# Designing a minibinder for a Rheinheimera nucleoside-binding protein

Target, the nucleoside-binding protein: MKTTILWSLLAGCCFNSHAAINWQQASLTYLYGTEYRIGDPKRHVLTLEHAANTSWGDSFLFIDHSVSSRKDHLSYGEWSPRFSLGKNTSWQLAGGLLKDVLLASTIEQGERFTNFLYGVGLDLAIPGMKFTQLNLYRRQNDIGANNYQATLAWALPLQFGAQAVLYDGFIDYSSAHGEKATSVNFTSQLKFPIQHWLGVQDQVYLGTEISLWRNKYHIPNSAAVKSNEVNVNFLLKWLF

Starting binder, 65 residues: QSADDLFDDVLDKLLKAPGNKEAARNLARAFAAEGEDDPEILELLKEFGITPEQLRDFVLMIQQR

The predicted pose of the binder on its target:
């Protein structure tokens, strides 16, 4: 009885701190592209995403599953929870560019590695942007030496007459370490709503994803191993 | 062989690959997995001291978004 009461009180403390979810969104994206570097150049990719804004901060999760022409199935995922100092302290920022400071983290899960990233997030107030986030990370790599990463992410809603357009994306700058070169991933999407054409209530996008890599996966670009990439995917995205 | 040793070994061999267009094309085919059964690609991998298994493991260790 006394032990059961103690466990109930401990469980209550742990679970009574449930975050309120201000909003959340799941999505499924299909991508097809033909100019991927490092591995099969032609890939079909399915991406499952979940984003949430909470009383304590925010969370972003995705899982990519790609299929190559030789029956290779590769999975890669990331989970990026961020703890907001603005939401969880009495700290008030003066008006201006900086909206919030966060403790940022990411778990990167590949087929044969797990990386941990941790650092500081900055939420920026840029006119016209739905959001602009800058995360500065220390990278604890499973394979190879540790390094640093900066991640800029944005979403820009645009309107051309009656036509809505969403431009969003990210830039990852991952520092050189050992013989691994500095790697840059600039990936963005240009998305056009089509749910009204399809007669469905859920948001559906048609569009493109454009990926620009320099030294993809930290491999120095060379004639023998081409690691600089320009790839344009066909994109179909369903938000549910 | 440890994952760090395999990664460094394969990367070093790839960085020292010949700069001629034919060798570079054959390595690109091996990375694309189009030529894993091709005798010419297998011979090229032998010349670099890379097994097909090592190349596959290397790909699995680097695949990201």
């Amino acid at each position: 009885m006394k032990t059961t009461i103690l466990w109930s009180l401990l469980a209550g403390c742990c679970f009574n701190s449930h975050a309120a979810i201000n909003w959340q969104q799941a999505s499924l994206t299909y991508l097809y592209g033909t100019e991927y570097r490092i591995g099969d150049p032609k890939r079909h990719v399915l991406t499952l995403e979940h984003a949430a804004n909470t009383s304590w901060g925010d969370s972003f999760l995705f899982i990519d599953h790609s299929v190559s022409s030789r029956k290779d199935h590769l999975s890669y995922g990331e989970w990026s929870p961020r703890f907001s100092l603005g939401k969880n302290t009495s700290w008030q920022l003066a008006g201006g560019l900086l909206k919030d400071v966060l403790l940022a983290s990411t778990i990167e899960q590949g087929e044969r590695f797990t990386n941990f990233l941790y650092g500081v997030g900055l939420d920026l107030a840029i006119p016209g942007m739905k959001f602009t986030q800058l995360n500065l990370y220390r990278r604890q790599n499973d394979i190879g030496a540790n390094n640093y990463q900066a991640t800029l992410a944005w979403a820009l809603p645009l309107q051309f007459g009656a036509q809505a357009v969403l431009y969003d994306g990210f830039i990852d700058y991952s520092s050189a370490h050992g013989e691994k070169a500095t790697s840059v991933n600039f990936t963005s999407q240009l998305k056009f709503p089509i749910q009204h054409w399809l007669g469905v209530q859920d948001q559906v996008y048609l569009g493109t994803e454009i990926s620009l890599w320099r030294n993809k996966y930290h491999i120095p670009n060379s004639a023998a191993v081409k690691s600089n990439e320009v790839n344009v995917n066909f994109l179909l995205k369903w938000l549910f | 062989q440890s994952a760090d040793d395999l990664f460094d070994d394969v990367l070093d061999k790839l960085l020292k690959a010949p700069g001629n267009k034919e060798a570079a094309r054959n390595l690109a085919r091996a990375f694309a997995a189009e030529g894993e059964d091709d005798p010419e690609i297998l011979e090229l991998l032998k010349e670099f001291g890379i097994t097909p298994e090592q190349l596959r493991d290397f790909v699995l260790m680097i695949q990201q978004r």

The site combines target loops, bearing Arg112, Ile143 and Tyr217, with strands bearing Asp64, Leu74 and Tyr76. The binder meets the loops with helices 1, 2 and 4, and its tail reaches the strands. All structures and outcomes here come from computation, not measurement.

Each candidate is compared with the parent sequence, the best design up to that point. Mutations are always in the binder.

## 1. What do L15Y, P18V and I62G do together?

Prediction: The combination is damaging. In the parent sequence, Leu15 rests against target Pro220, Ile62 meets target Tyr217, and Pro18 has no steady partner. Glycine removes a hydrophobic side chain and may loosen helix 4, but the candidate cannot be placed reliably and no single mutation can be blamed.

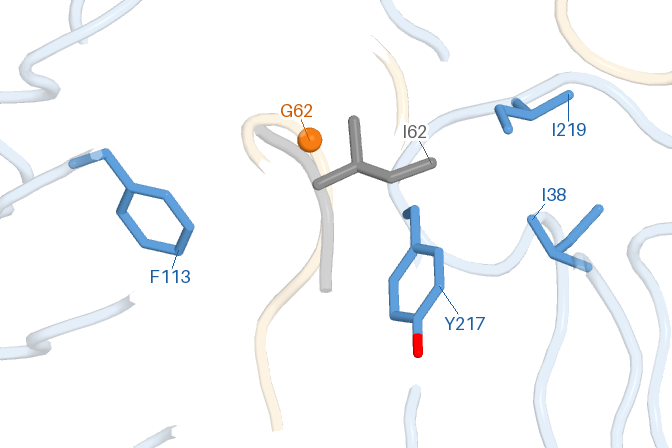
I62G near target Ile38, Tyr217 and Ile219, with the old side chain gray, the new one orange and target residues blue. Each close-up shows one of several predicted models, with close polar atoms joined by dashes; only those that persist from model to model count as bonds in the text.

## 2. How does A28N fare with M61L?

Prediction: This pair is damaging. Ala28 in helix 2 has no lasting target contact, while Met61 in helix 4 lies against target Ile143. The candidate's binding position is uncertain, so contacts cannot explain the setback.

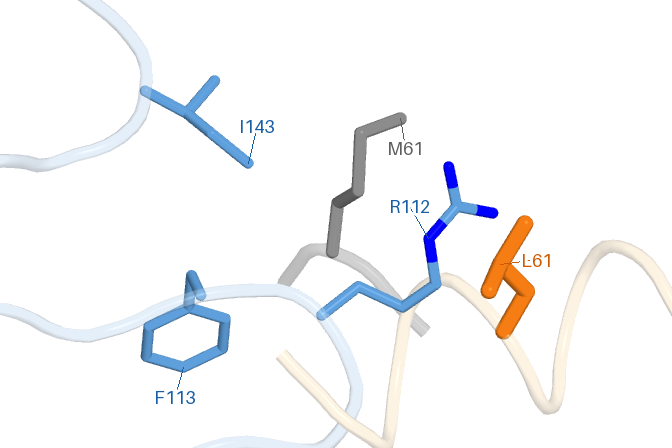
M61L overlaid on the earlier pose, near target Arg112, Phe113 and Ile143.

## 3. What about F7Y with M61L?

Prediction: The pair is advantageous, and both mutations are kept. Tyr7 in helix 1 preserves the phenylalanine's contacts with target Ile143 and Lys180, adding a hydroxyl that may suit this partly polar patch. Residue 61 shifts from target Ile143 to Arg112. Binder Asp12 also ceases to crowd the like charge of target Glu179. Neither mutation can take sole credit.

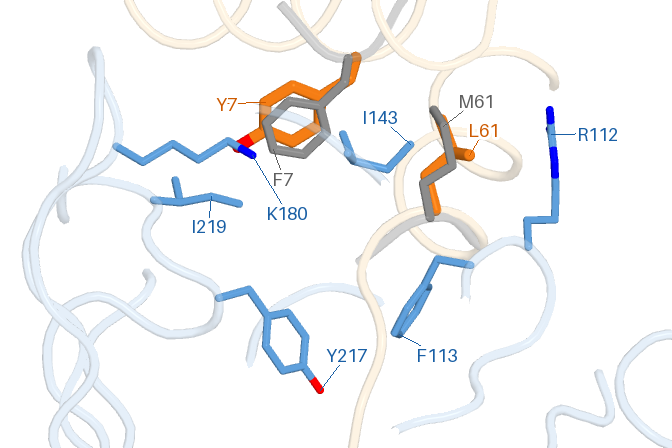
F7Y and M61L with target Arg112, Ile143 and Lys180.

## 4. What follows from A28I and I62A?

Prediction: Heavy damage follows. Ala28 only grazes target Ala223 and Ala224, whereas Ile62 nestles against target Ile38 and Tyr217. Added bulk at 28 or lost hydrophobic surface at 62 could be responsible, but no dependable pose emerges to tell them apart.

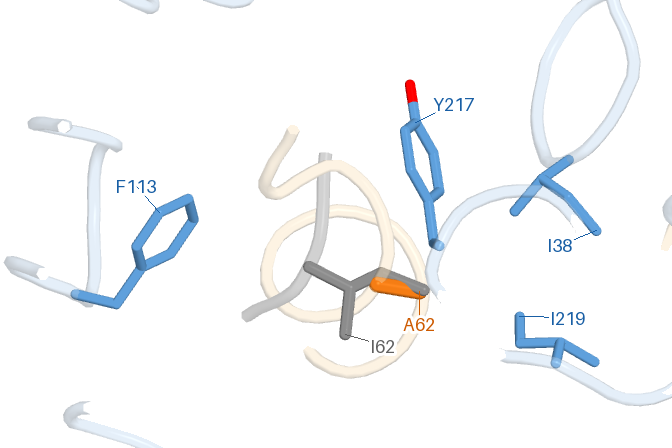
I62A near target Ile38, Tyr217 and Ile219.

## 5. What does Q64L do to the tail?

Prediction: The mutation is damaging. Gln64 lies among target Tyr76, Phe113 and Tyr217 and hydrogen-bonds to target Glu108. Leucine keeps only the Tyr217 contacts, including a backbone hydrogen bond, and neighboring Arg65 loses its salt bridge to target Asp64. Despite its aromatic lining, this pocket appears to want a polar tip.

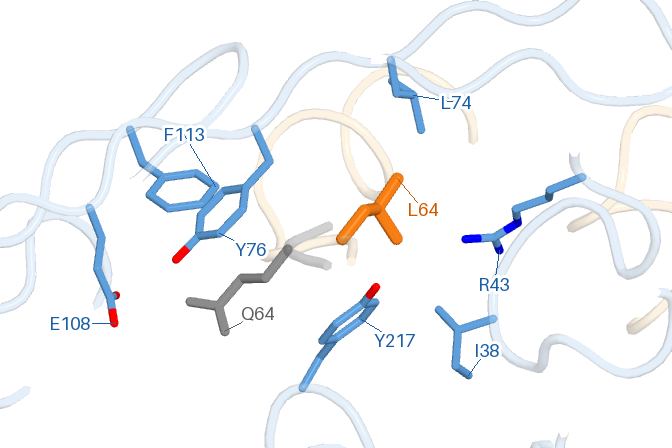
Q64L with target Tyr76, Glu108, Phe113 and Tyr217.

## 6. How do L27K and E36D fare?

Prediction: Together they are severely damaging. Leu27 touches target Ala224, and the loop residue Glu36 forms a salt bridge with target Arg70. Lysine puts a charge at a nonpolar contact, and aspartate shortens the acid's reach. Either might matter, though the candidate's placement is too uncertain to say.

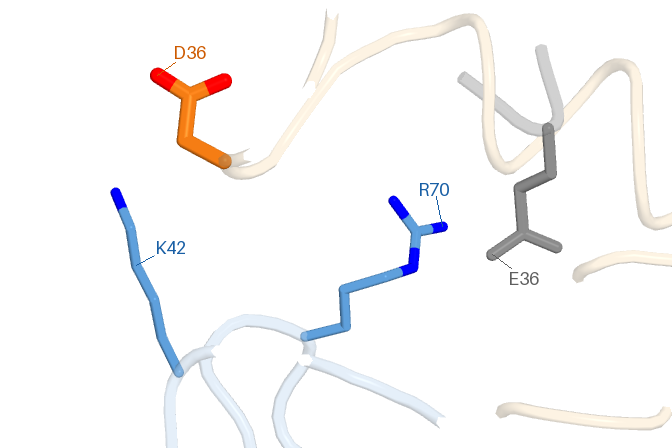
E36D overlaid on the earlier pose, near target Lys42 and Arg70.

## 7. What does A28N do by itself?

Prediction: It is advantageous and joins the parent sequence. Residue 28 trades a faint contact with target Ala223 and Ala224 for an equally faint one with Ile38, Gly39 and Pro41. Binder Phe31 and Ala32 settle against target Gly39 and Asp40, and Gln64 gains a hydrogen bond to target Tyr76. The benefit probably comes from this repositioning.

Asn28 and Leu61 were damaging together in candidate 2, which lacked Tyr7, so their effect seems to depend on context.

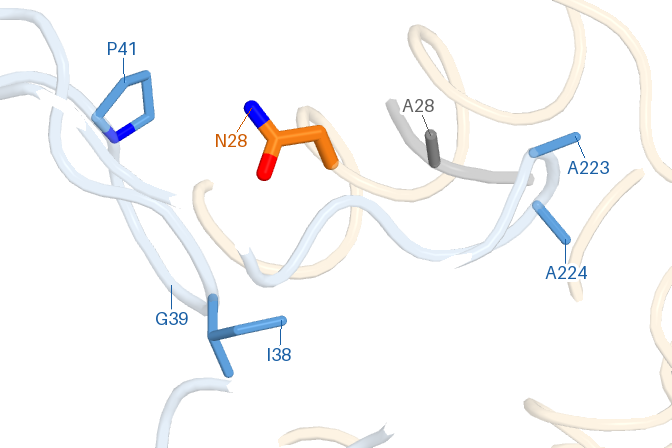
A28N with target Ile38, Gly39, Pro41, Ala223 and Ala224.

## 8. What happens with A17V and L61F?

Prediction: The pair proves strongly damaging. Ala17, in a loop, just brushes target Ala224, and Leu61 leans on target Arg112. Both replacements are bulkier and could crowd the interface, but without a trustworthy pose that remains a guess.

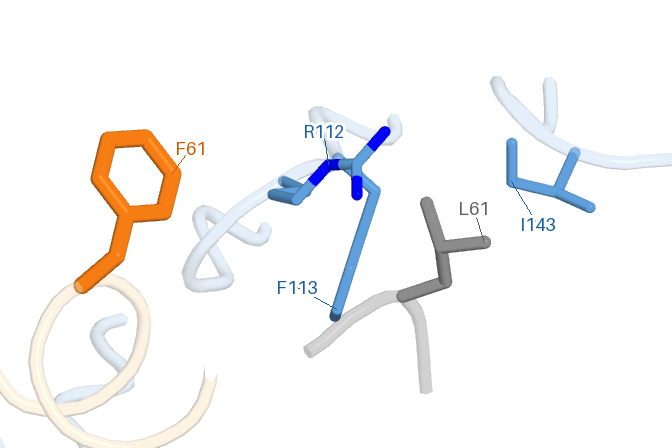
L61F overlaid on the earlier pose, near target Arg112, Phe113 and Ile143.

## 9. And with G19Q and L60M?

Prediction: The damage is large. Gly19 skims target Ala223 and Ala224. Leu60 fits against target Leu74, Glu111 and Arg112, and shares a backbone hydrogen bond with Arg112. Glutamine may restrict a loop that needs glycine's flexibility, or methionine may fit less snugly. The model finds no convincing placement.

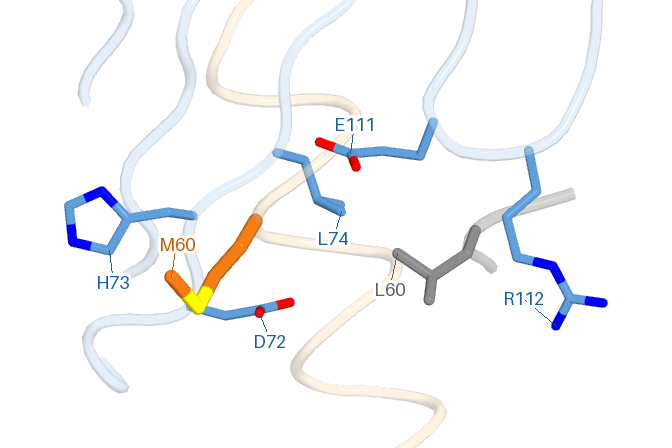
L60M overlaid on the earlier pose, near target Leu74, Glu111 and Arg112.

## 10. What does A3K bring to helix 1?

Prediction: The mutation is advantageous and is carried forward. Ala3 hardly reaches target Arg112 and Ile143. Lysine spans the gap, lying along Ile143, hydrogen-bonding to the Arg112 backbone and forming a salt bridge with target Asp142. Its length and polar end plausibly account for the gain.

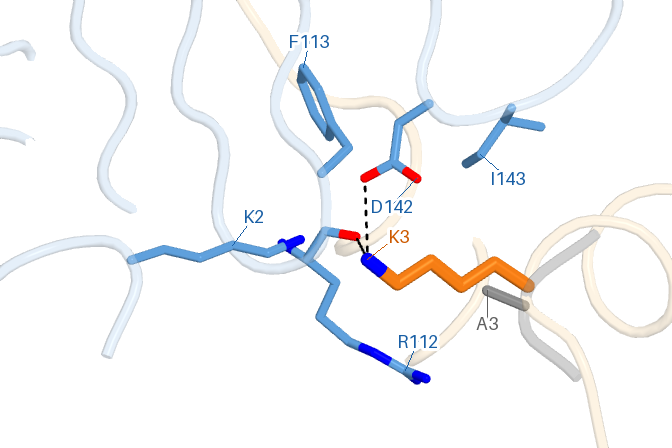
A3K with target Arg112, Asp142 and Ile143.

## 11. How does V59Y combine with I62A?

Prediction: The result is damaging. Tyr59 extends valine's contact with target Gly39 to Ile38 and Leu74, but Ala62 only grazes target Tyr217, which isoleucine meets fully. Binder Leu11 loses target Ile219, and binder Arg29 approaches the like charge of target Arg70. These costs may outweigh the added contacts, although the two mutations cannot be separated.

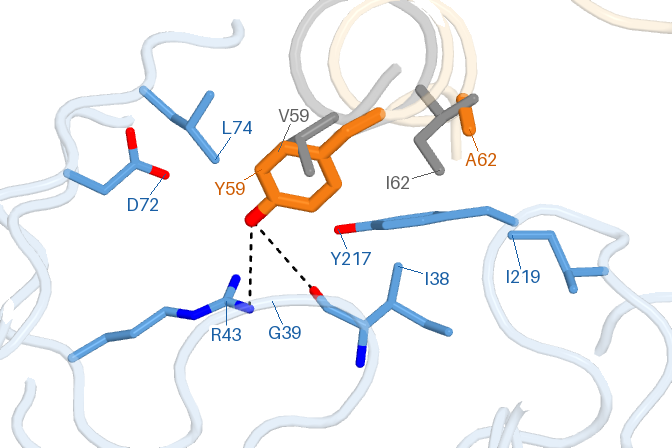
V59Y and I62A with target Ile38, Gly39, Leu74 and Tyr217.

## 12. What comes of N26L, A33G and I62V?

Prediction: The trio is advantageous, and all three are retained. Residue 26 has no steady target contact before or after. Gly33 replaces alanine's packing against target Arg70 with a backbone hydrogen bond. Val62 keeps the contact with target Tyr217, which binder Gln63 now also touches. Valine seems large enough here, but which mutation drives the gain is unknown.

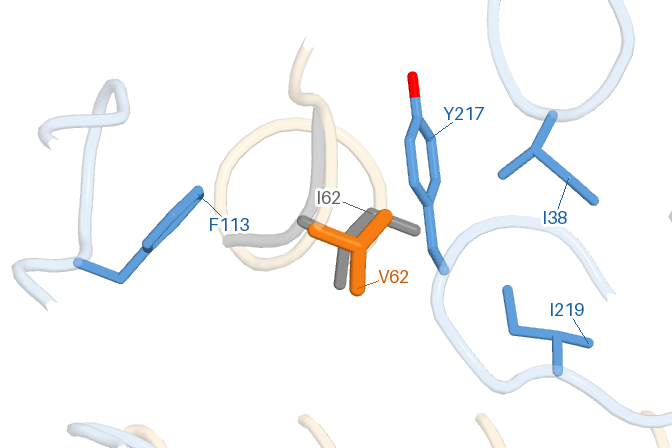
I62V near target Ile38, Tyr217 and Ile219.

## 13. What is the effect of D4K, L11M and A32Q?

Prediction: This set is damaging. Lys4 gives up aspartate's hydrogen bond to the backbone of target Gly144 and merely brushes Ile143. Met11, like leucine, contacts target Ile219. Gln32 presses on target Asp40 and Pro41, which alanine scarcely reaches. Binder Leu60 also loses its backbone bond to target Arg112, so several causes are possible.

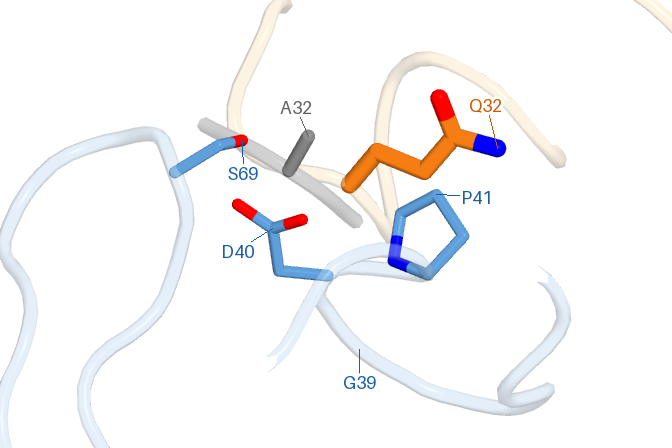
A32Q with target Gly39, Asp40, Pro41 and Ser69.

## 14. What does A32Q do alone?

Prediction: Alone, it is also damaging. Glutamine turns alanine's faint contacts into packing against target Gly39 and Pro41 and a backbone hydrogen bond with Asp40. However, binder Leu11 and Ala24 lose target Ile219 and Lys226, respectively. The larger side chain may shift the binder, gaining locally at a cost elsewhere.

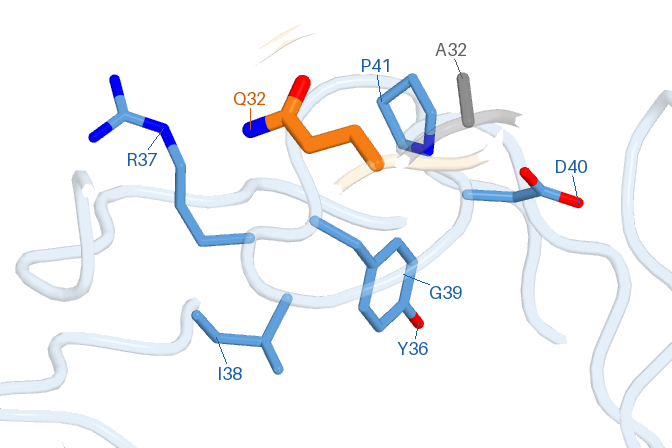
A32Q near target Gly39, Asp40 and Pro41, with the old binder overlaid on the new pose.

## 15. What changes with K3Q?

Prediction: The mutation is tolerated, with little difference, and the parent sequence keeps Lys3. Glutamine loses the salt bridge to target Asp142 and the hydrogen bond to the Arg112 backbone, but rests against Arg112. Binder Asp57 gains a salt bridge to that arginine, perhaps compensating. A positive charge at position 3 therefore looks dispensable.

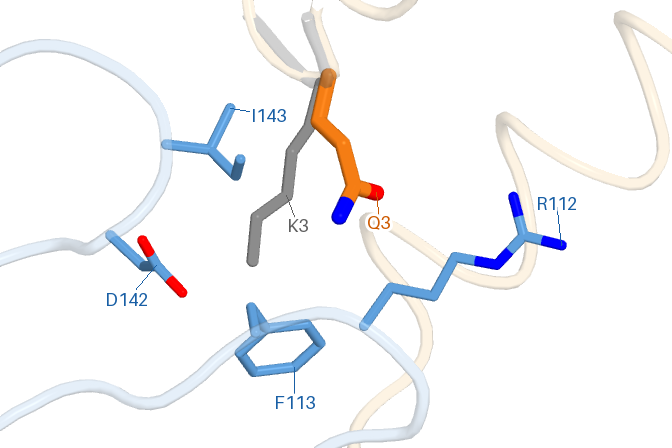
K3Q with target Arg112, Asp142 and Ile143.

## Which design is best overall?

Candidate 12 is predicted to be far better than the start, with a confidently modelled interface. It carries A3K, F7Y, N26L, A28N, A33G, M61L and I62V.

Final binder: QSKDDLYDDVLDKLLKAPGNKEAARLLNRAFAGEGEDDPEILELLKEFGITPEQLRDFVLLVQQR

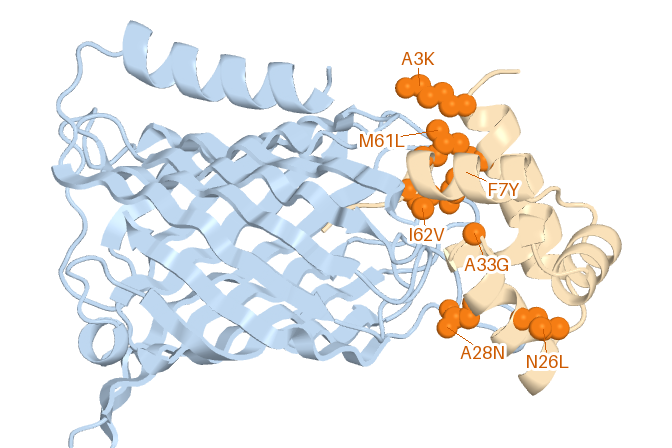
The final complex, with the target pale blue, the binder pale orange and side chains that differ from the start as orange spheres.

## What does this target want from a binder?

The predictions favor a helix 4 and tail that combine hydrophobic fit with polar anchors. Binder Leu60 and Leu61 flank target Arg112, and Val62 meets target Tyr217. Gln64 supplies a polar side chain among the target's aromatics, and Arg65 pairs with target Asp64.

In helix 1, they favor a long polar residue, lysine or glutamine, at position 3. The best design also has Tyr7 against target Ile143 and Lys180, Asp4 bonded to the target's Gly144 backbone, and leucines 11, 14 and 15 along the target loop from Ile219 to Val225. In helix 2, Phe31 covers target Ile38 and Gly39, while asparagine is favored at 28 in this context and alanine at 32.

The clearest mutations to avoid are Q64L and A32Q, each predicted to be damaging alone. Glycine or alanine at 62, phenylalanine at 61, methionine at 60 and lysine at 4 or 27 are suspect, but appear only in combinations. Extra contacts at one position do not ensure better predicted binding when others are lost.